# Side-chain swaps in an antibody Fv against a DUF2958 protein

The starting design is an antibody Fv with no well-defined predicted position on its target, a DUF2958 domain-containing protein from an unclassified Nocardioides. All structures and binding outcomes here come from computation, not experiment.

Target: MNADDLRGHDFYPSEDVLDTIPRLYATEDTSLWEKTVHLHYFVGACDWYIAELGEDRRIAFGYVNMGDPQNAEWGYIDLVELRQIVVDTRHGFSVVVERDLHWTPTVFGDVNDRRVR

Starting design: VH: EVQLQESGPSLVKPSQTLSLTCSVTGDKIYINEWSWIRKFPGNKLEYMGYINVGGNTFYHPSLKSRISITRDTSKNQHYLQLSSVTTEDTATYYCANGFKFYWGEGTLVTVSA VL: DIVLTQSPATLSVTPGDSVSLSCRASQSIHRDLHWYQQKSHESPRLLIKYATILKSGIPSRFSGSGSGTDFTLSINSVETEDFGMYFCQQPYSRPYTFGGGTKLEIK

Here is the predicted structure of the unmutated complex.
């Protein structure tokens, strides 16, 4: 059973939503704290906050926290690879990266305020 | 592990072009943004500029007429050229990655007649 | 250009002392401020990113605070390996700039 079978929802939002997301480098003149986060993906304590998306819908730019805020960084994210991640837990079941289905576009600085970093 | 290494001449004569190479090695193959930063005698740091993933460059305004940052993504290398150097360009030059905070070891370039 | 003003220029302390280093920006840069340490003949080492976030592997005696225009790097109980230069750097607005540095030296 692959990650899409386990997820139970579409990894990508609709094309209408995808078309609203700035292309790579389109927000280069906006400070990181002022960028708008258009998508949120998560699994366990890991979070991916997407601010820009390439035309091929594969490479994104965003903020990644792999469960340790000290190692959290802005950077480029391969969404195709993210879509395929399956994490086998020590309890015998598997989890996958999920799209936050209730996410609304949010300025990154406001995301940090709502989460204890 | 990711490593950055500057290479190029340590001595350059005034009016010549300073040319440096940054070679990136490590387990992570990368599309990234690459910066050049220099440290003058007296511990003053200057962010010279960078090249982004799309190949667009941004330069410090004081250097704009003399600086060129380029890349060869197939070799995982980035390059600095600084034309018409003077003794005031004597500095330690670093390549760096701004989002992952990796720095090269730095290379001292002396501009002297 | 955003000017980062660090003070003091030199700070002489005995190991075990606790110290604070100041960085002031000429305009608000929100939390977009990094702190670096640089020892003689070494590359800069990131200590604190985005004003307050301790980089992985950096000792917990280092901490950062502030937002807007006033930022502080604190070292609780200075150790002998902490002596060297400290720089703040803003990635908020081009051209990106560094502060003039604070030299931490043994008294």
């Amino acid at each position: 059973m692959n990650a899409d079978d386990l997820r139970g929802h579409d990894f990508y939002p609709s094309e209408d939503v995808l078309d609203t997301i700035p292309r790579l480098y389109a927000t280069e003149d906006t400070s990181l704290w002022e960028k708008t986060v258009h998508l949120h993906y998560f699994v366990g304590a890991c979070d991916w906050y997407i601010a820009e998306l390439g035309e091929d819908r594969r490479i994104a730019f965003g903020y990644v926290n792999m469960g340790d805020p000290q190692n959290a960084e802005w950077g480029y994210i391969d969404l195709v690879e993210l879509r395929q991640i399956v994490v086998d837990t020590r309890h015998g079941f598997s989890v996958v990266v999920e799209r936050d289905l209730h996410w609304t576009p949010t300025v990154f600085g406001d995301v940090n305020d709502r989460r204890v970093r | 592990e990711v490593q950055l290494q500057e290479s190029g001449p340590s001595l350059v004569k005034p009016s010549q072009t300073l040319s440096l190479t940054c070679s990136v090695t490590g387990d992570k193959i990368y599309i990234n943004e690459w910066s050049w930063i220099r440290k003058f005698p007296g511990n003053k740091l200057e962010y010279m500029g960078y090249i982004n993933v799309g190949g667009n460059t941004f330069y410090h305004p004081s250097l704009k007429s003399r600086i060129s940052i380029t890349r060869d993504t197939s070799k995982n290398q980035h390059y600095l050229q600084l034309s018409s150097v003077t003794t005031e360009d004597t500095a330690t030059y670093y390549c760096a990655n701004g989002f992952k905070f990796y720095w090269g070891e730095g290379t001292l370039v002396t501009v002297s007649a | 250009d955003i000017v980062l003003t660090q003070s003091p220029a030199t700070l002489s302390v005995t190991p075990g002392d606790s110290v604070s280093l100041s960085c002031r920006a000429s305009q608000s840069i929100h939390r977009d401020l990094h702190w670096y340490q640089q020892k003689s003949h070494e590359s800069p080492r990131l200590l604190i990113k985005y004003a307050t976030i301790l980089k992985s592997g950096i000792p917990s005696r280092f901490s950062g605070s502030g937002s807007g225009t006033d930022f502080t790097l604190s070292i609780n109980s200075v150790e002998t390996e902490d002596f060297g230069m400290y720089f703040c750097q803003q990635p908020y607005s081009r051209p990106y700039t560094f502060g003039g540095g604070t030299k931490l030296e043994i008294k």

Numbering runs sequentially along each chain. H: and L: mark the binder's heavy and light chains, and unprefixed residues belong to the target.

## Round 1: L:D32T

L:Asp32, in CDR-L1, has no assignable contacts yet. Replacing it with threonine gives a poorer predicted binder, and the swap is dropped. The variant also lacks a reliable pose, so contacts cannot explain the result.

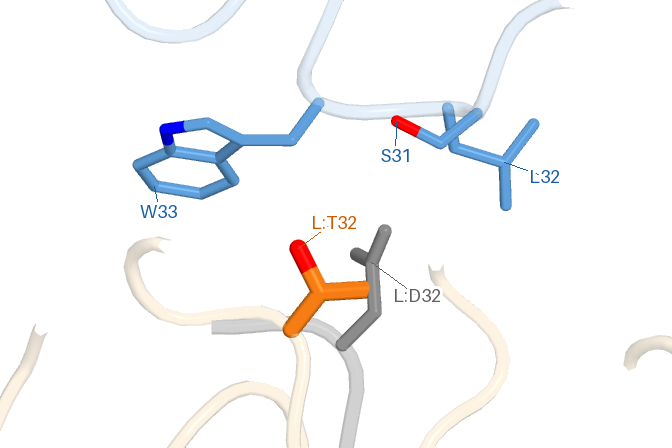
L:D32T near Ser31, Leu32 and Trp33, with the old side chain gray, the new one orange and target residues blue. Dashes in these pictures mark polar contacts in a single prediction; some don't hold up in repeat predictions, and the text doesn't count them.

## Round 2: L:D32S

The same aspartate becomes serine. This variant is predicted to bind more weakly than the start, which is retained. Its placement remains uncertain, but both neutral replacements remove a carboxylate, suggesting that this group is useful.

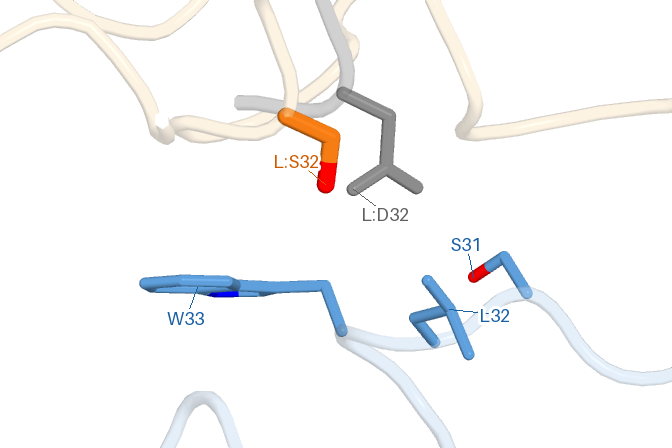
L:D32S near Ser31, Leu32 and Trp33.

## Round 3: H:F99W, L:H30S, L:Y92L

These swaps alter CDR-H3, CDR-L1 and CDR-L3, where the old residues have no established partners. The combination is a better predicted binder and becomes the best design so far.

A defined pose emerges. H:Trp99 lies against Leu32, Phe61 and Trp74, while L:Leu92 rests on Ser31 and L:Ser30 grazes it. A broad indole plausibly suits that hydrophobic patch, although no single swap can be credited.

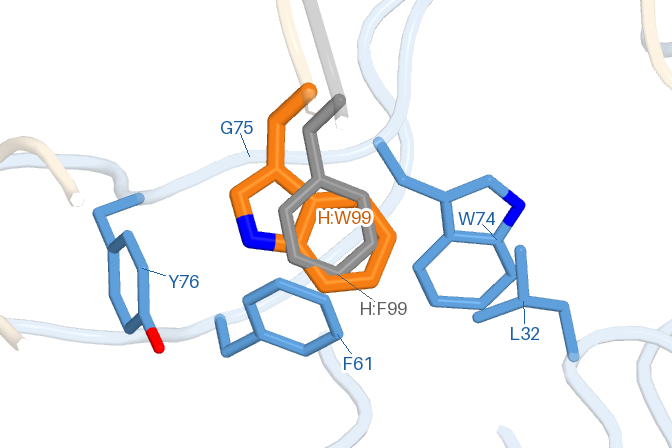
H:F99W with Leu32, Phe61, Trp74, Gly75 and Tyr76.

## Round 4: H:K28Y

H:Lys28, in CDR-H1, forms a salt bridge with Glu81 on a target helix. With tyrosine here, the Fv is predicted to bind more weakly, so lysine stays. The pose becomes uncertain, perhaps because a neutral ring cannot replace the charge pair.

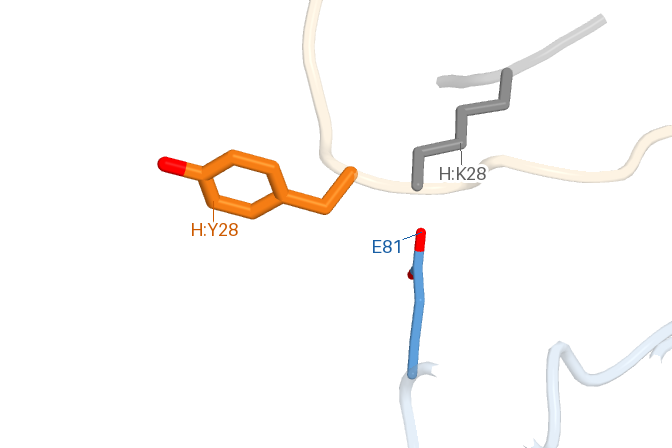
H:K28Y near Glu81, laid onto the earlier pose.

## Round 5: H:E33F, L:S30N, L:D32Q, L:L92T

H:Glu33, in CDR-H1, hydrogen-bonds to Tyr76 and lies against it. The three light-chain residues all meet Ser31: L:Ser30 lightly, L:Asp32 with a hydrogen bond and L:Leu92 through packing.

The variant is a much poorer predicted binder and is discarded. No dependable pose remains. Disturbing hydrogen bonds on both chains could be responsible, but the effects cannot be separated.

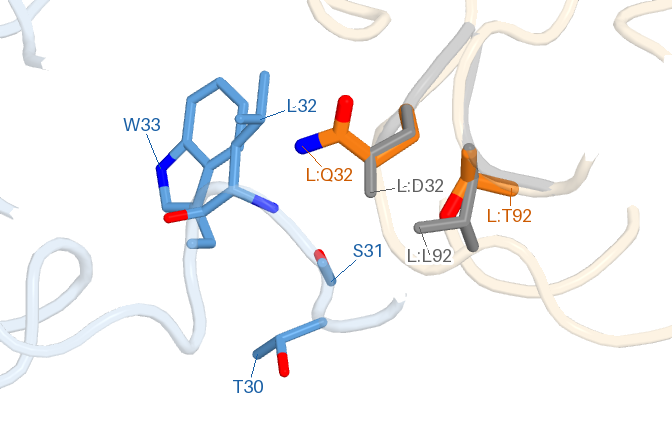
L:D32Q and L:L92T near Thr30, Ser31, Leu32 and Trp33, laid onto the earlier pose.

## Round 6: H:E33I, H:W99N, L:S30H

These swaps replace the glutamate bonded to Tyr76, the tryptophan covering Leu32, Phe61 and Trp74, and the serine beside Ser31. The Fv is predicted to bind far more weakly, and none is kept.

It no longer docks convincingly. Isoleucine cannot make the glutamate's hydrogen bond, and asparagine offers little hydrophobic surface, so either could contribute, as could the restored histidine.

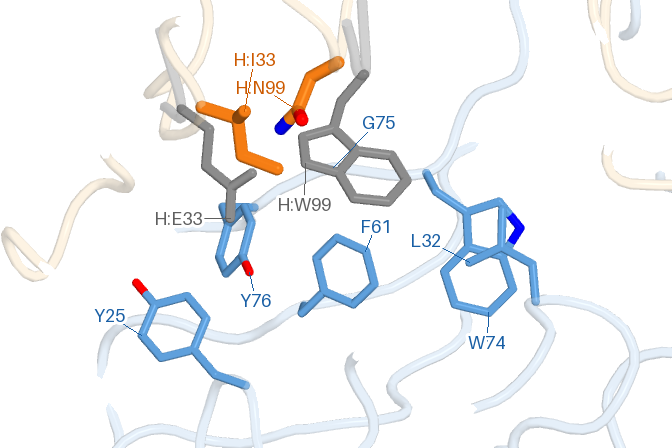
H:W99N and H:E33I with Tyr25, Leu32, Phe61, Trp74 and Tyr76.

## Round 7: H:N52W

H:Asn52, in CDR-H2, sits against the target's loop residue Tyr25. Tryptophan makes a much poorer predicted binder and is rejected. The defined pose disappears, possibly because the indole is too bulky for this space.

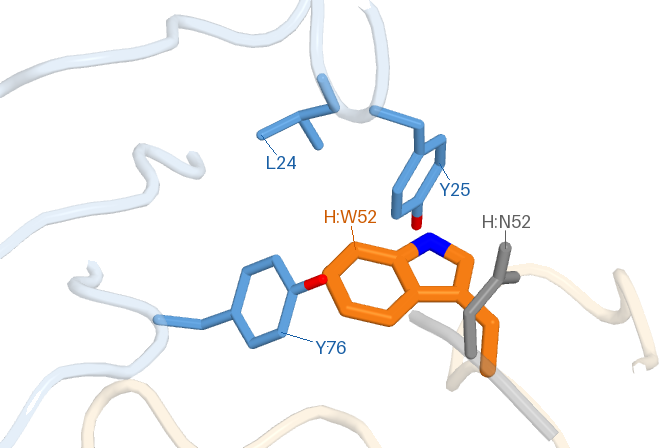
H:N52W near Leu24, Tyr25 and Tyr76, laid onto the earlier pose.

## Round 8: H:F101L

H:Phe101, in CDR-H3, has no consistent contact with the target. The leucine variant is predicted to bind far more weakly, so phenylalanine stays. The pose is lost for reasons the contacts do not reveal. The ring may support the loop that presents H:Trp99.

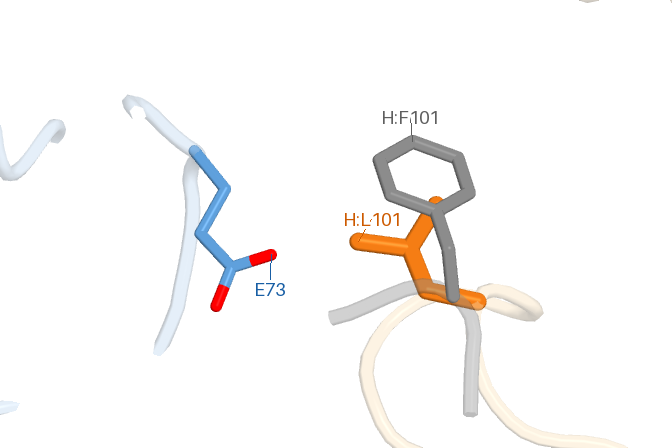
H:F101L near Glu73.

## Round 9: H:Y50V, H:F101L, L:S30N

H:Tyr50, in CDR-H2, brushes Glu28, H:Phe101 has no regular target partner, and L:Ser30 skims Ser31. Changing all three yields a much poorer predicted binder, which is set aside.

Its placement is unresolved. H:F101L alone causes a large loss, so little can be concluded about the other swaps.

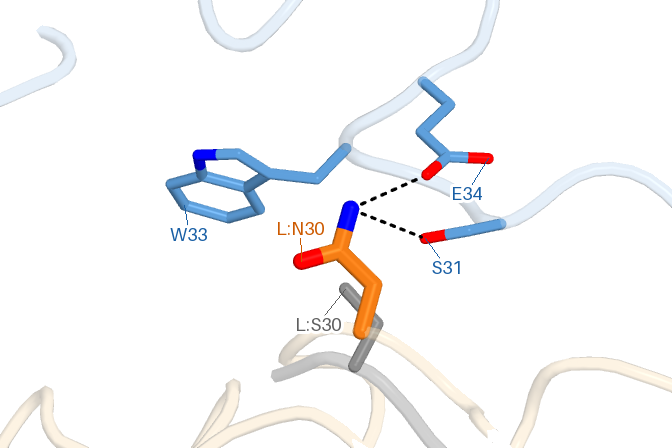
L:S30N near Ser31, Trp33 and Glu34.

## Round 10: H:E33L

This round changes only the glutamate that hydrogen-bonds to Tyr76. With leucine, the Fv is predicted to bind far more weakly, and H:Glu33 is retained.

Again there is no trustworthy pose. Phenylalanine, isoleucine and leucine here all accompany large losses, and this isolated swap suggests that nonpolar packing cannot substitute for the carboxylate.

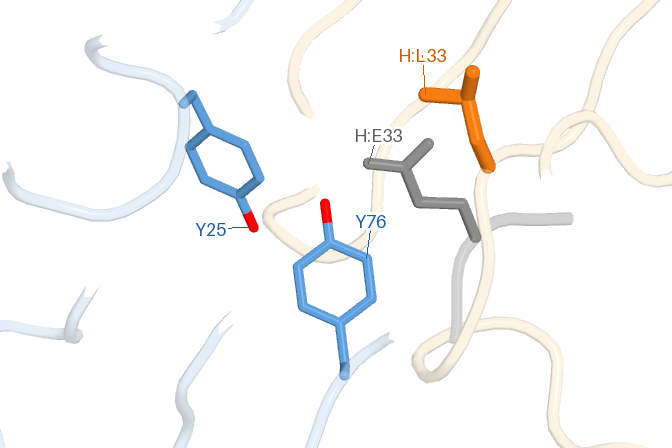
H:E33L with Tyr25 and Tyr76.

## Round 11: H:G54Y

H:Gly54, in CDR-H2, makes a backbone hydrogen bond to Tyr25. The tyrosine variant is a better predicted binder and becomes the best design so far.

The new ring lies against Leu24 and Tyr25, as H:Val53 now does too. H:Glu33 gains a hydrogen bond to Tyr25, while L:Leu92 loses its packing on Ser31. The benefit probably comes from covering a hydrophobic stretch of loop that glycine leaves open.

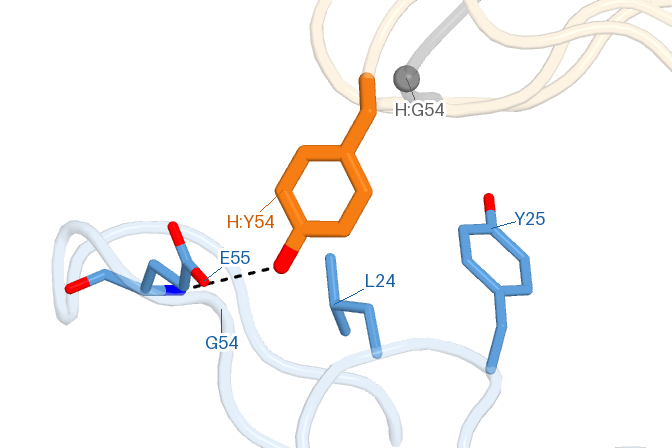
H:G54Y with the target's Leu24, Tyr25, Gly54 and Glu55.

## Round 12: H:K28R

Arginine replaces the lysine paired with Glu81. Predicted binding is essentially unchanged, and lysine is kept.

The salt bridge persists, while L:Ile53 gains contact with Trp33 and H:Val53 loses contact with Leu24. Considered alongside the tyrosine variant, this suggests that positive charge matters more than which basic residue supplies it.

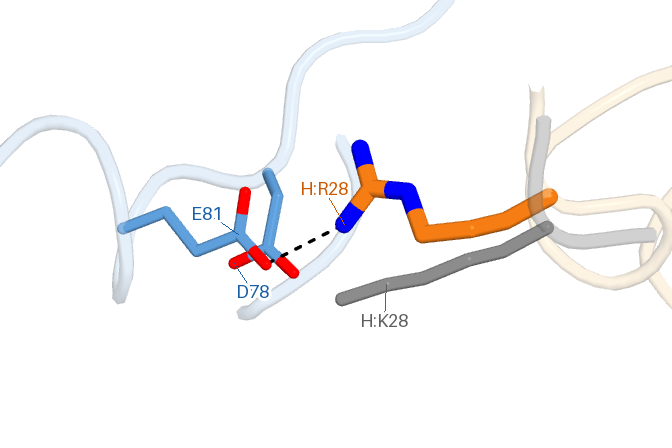
H:K28R with Asp78 and Glu81.

## Round 13: L:K55H

L:Lys55, in CDR-L2, forms a salt bridge with Glu73 on a target strand. The histidine variant is predicted to bind more tightly and is carried forward.

Histidine gives up the bridge and only brushes Gln70. However, L:Asp32 now packs against Ser31 and Leu32 and hydrogen-bonds to the Leu32 backbone. The benefit may therefore be indirect, arising from how the light chain settles.

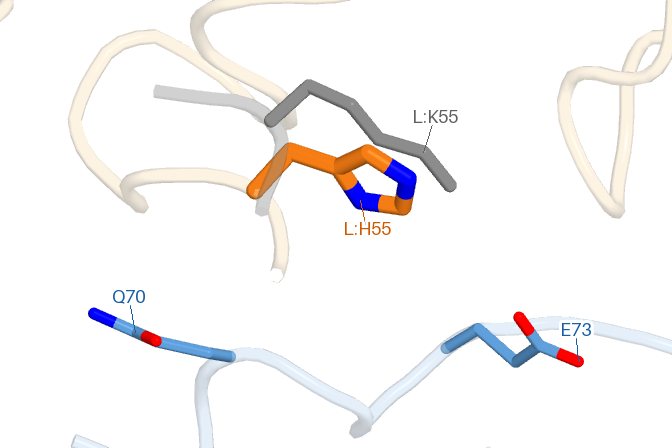
L:K55H with Gln70 and Glu73.

## Round 14: L:H55Q

The histidine beside Gln70 becomes glutamine. This is a poorer predicted binder, so L:His55 stays.

Glutamine finds no lasting partner, and the contacts just gained by L:Asp32 vanish. Since neither lysine nor glutamine supports them, the histidine ring itself may help position the chain.

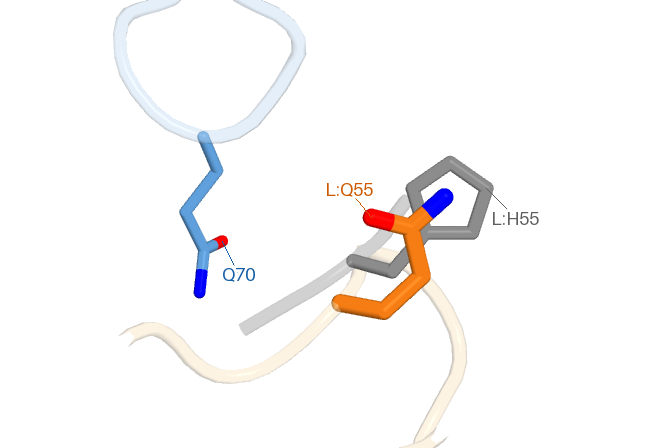
L:H55Q near Gln70.

## Round 15: L:L92R

In the best design so far, L:Leu92 again rests on Ser31. With arginine, the Fv is predicted to bind more tightly, and the swap is adopted.

Arginine makes only glancing contact with Asp29 and Ser31. H:Tyr30 gains a hydrogen bond to Asp78 and the H:Lys28 salt bridge reappears, while L:Ser30 and L:Asp32 lose contacts around Ser31 and Leu32. A positive charge plausibly suits the acidic loop containing Glu28 and Asp29, though these mixed changes leave the cause uncertain.

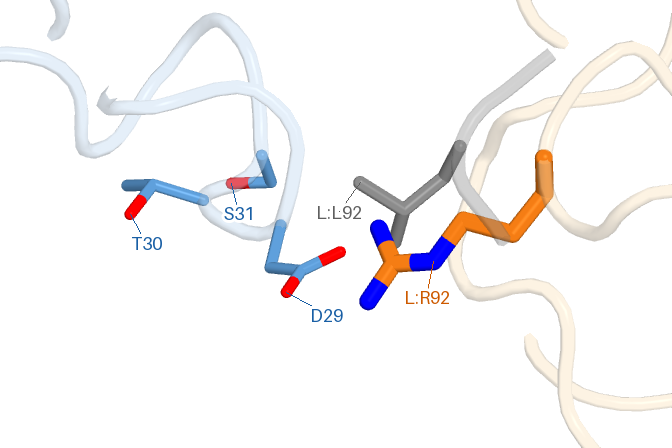
L:L92R with Asp29, Thr30 and Ser31.

## Round 16: H:I31V, H:T57S, L:I29V, L:P91I

H:Ile31, in CDR-H1, packs against Ile59, whereas H:Thr57, L:Ile29 and L:Pro91 make no persistent target contacts. Together the swaps give a better predicted binder, and all are carried forward.

H:Val31 meets Ile59, Tyr76 and Asp78, and L:Ile91 grazes Leu32. H:Ser57 and L:Val29 remain without partners. H:Val53 reaches Ile59, L:Ser30 and L:Asp32 regain contacts with Ser31, and H:Tyr30 loses its bond to Asp78. The smaller valine may allow a closer fit against the strands, but its contribution is not isolated.

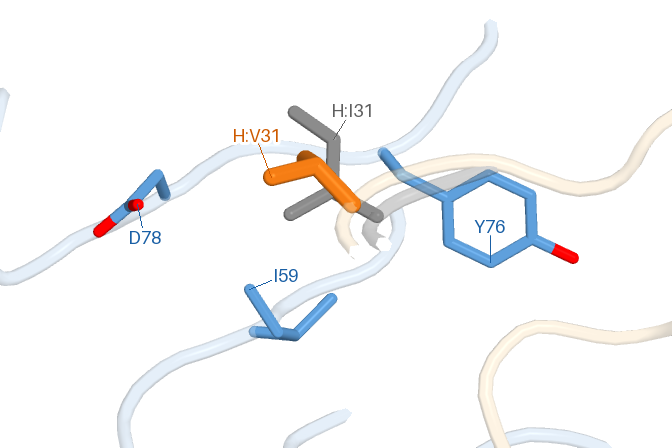
H:I31V with Ile59, Tyr76 and Asp78.

## Round 17: H:V53P, L:R31A, L:S56A

H:Val53 contacts Leu24, Tyr25, Ile59 and Tyr76, with a backbone hydrogen bond to Tyr25. L:Arg31 lies against Trp33, and L:Ser56 hydrogen-bonds to Asn71 and, backbone to backbone, to Gln70. The variant is a comparable predicted binder and is not adopted.

Proline retains only Ile59 and Tyr76, L:Ala31 scarcely reaches Trp33, and L:Ala56 keeps Gln70 but loses Asn71. Other contacts with Tyr25 and Ile59 also lapse. New hydrogen bonds from H:Tyr30 to Glu81, H:Asn52 to Tyr25 and H:Tyr54 to Asp56 may compensate.

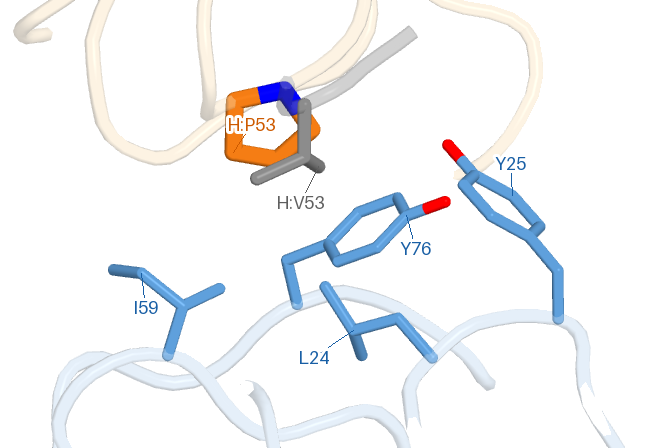
H:V53P with Leu24, Tyr25, Ile59 and Tyr76.

## The final design and what the target favors

The best design overall comes from round 16 and combines the swaps of rounds 3, 11, 13, 15 and 16. It is a much better predicted binder than the start, with a confidently modelled interface.

Final design: VH: EVQLQESGPSLVKPSQTLSLTCSVTGDKIYVNEWSWIRKFPGNKLEYMGYINVYGNSFYHPSLKSRISITRDTSKNQHYLQLSSVTTEDTATYYCANGWKFYWGEGTLVTVSA VL: DIVLTQSPATLSVTPGDSVSLSCRASQSVSRDLHWYQQKSHESPRLLIKYATILHSGIPSRFSGSGSGTDFTLSINSVETEDFGMYFCQQIRSRPYTFGGGTKLEIK

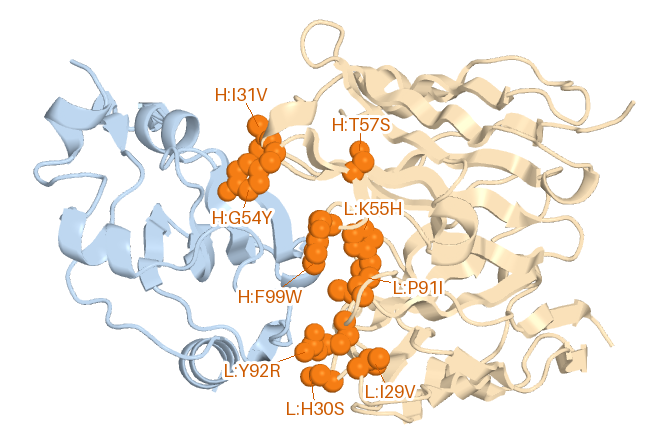
The final complex, with the target pale blue, the binder pale orange and side chains that differ from the start as orange spheres.

The predictions favor hydrophobic coverage of the target's strands and adjoining loop. H:Trp99 spans Leu32, Phe61 and Trp74 through Tyr76, and L:Tyr50 adds aromatic packing around Trp33 and Trp74. Compact H:Val31 and H:Val53 meet Ile59 and Tyr76, while aromatic H:Tyr54 covers Leu24 and Tyr25.

Polar groups complete the modelled interface. H:Glu33 hydrogen-bonds to Tyr25 and Tyr76, L:Asp32 to the Leu32 backbone, and L:Arg92 to the backbone of Glu28 and Asp29. Lysine or arginine at H:28 pairs with Glu81, and histidine is preferred at L:55 even at the cost of a salt bridge.

The predictions argue against nonpolar residues at H:33, tryptophan at H:52, tyrosine at H:28 and small neutral residues at L:32. They also disfavor replacing H:Phe101 with leucine, even though that ring makes no sustained contact with the target.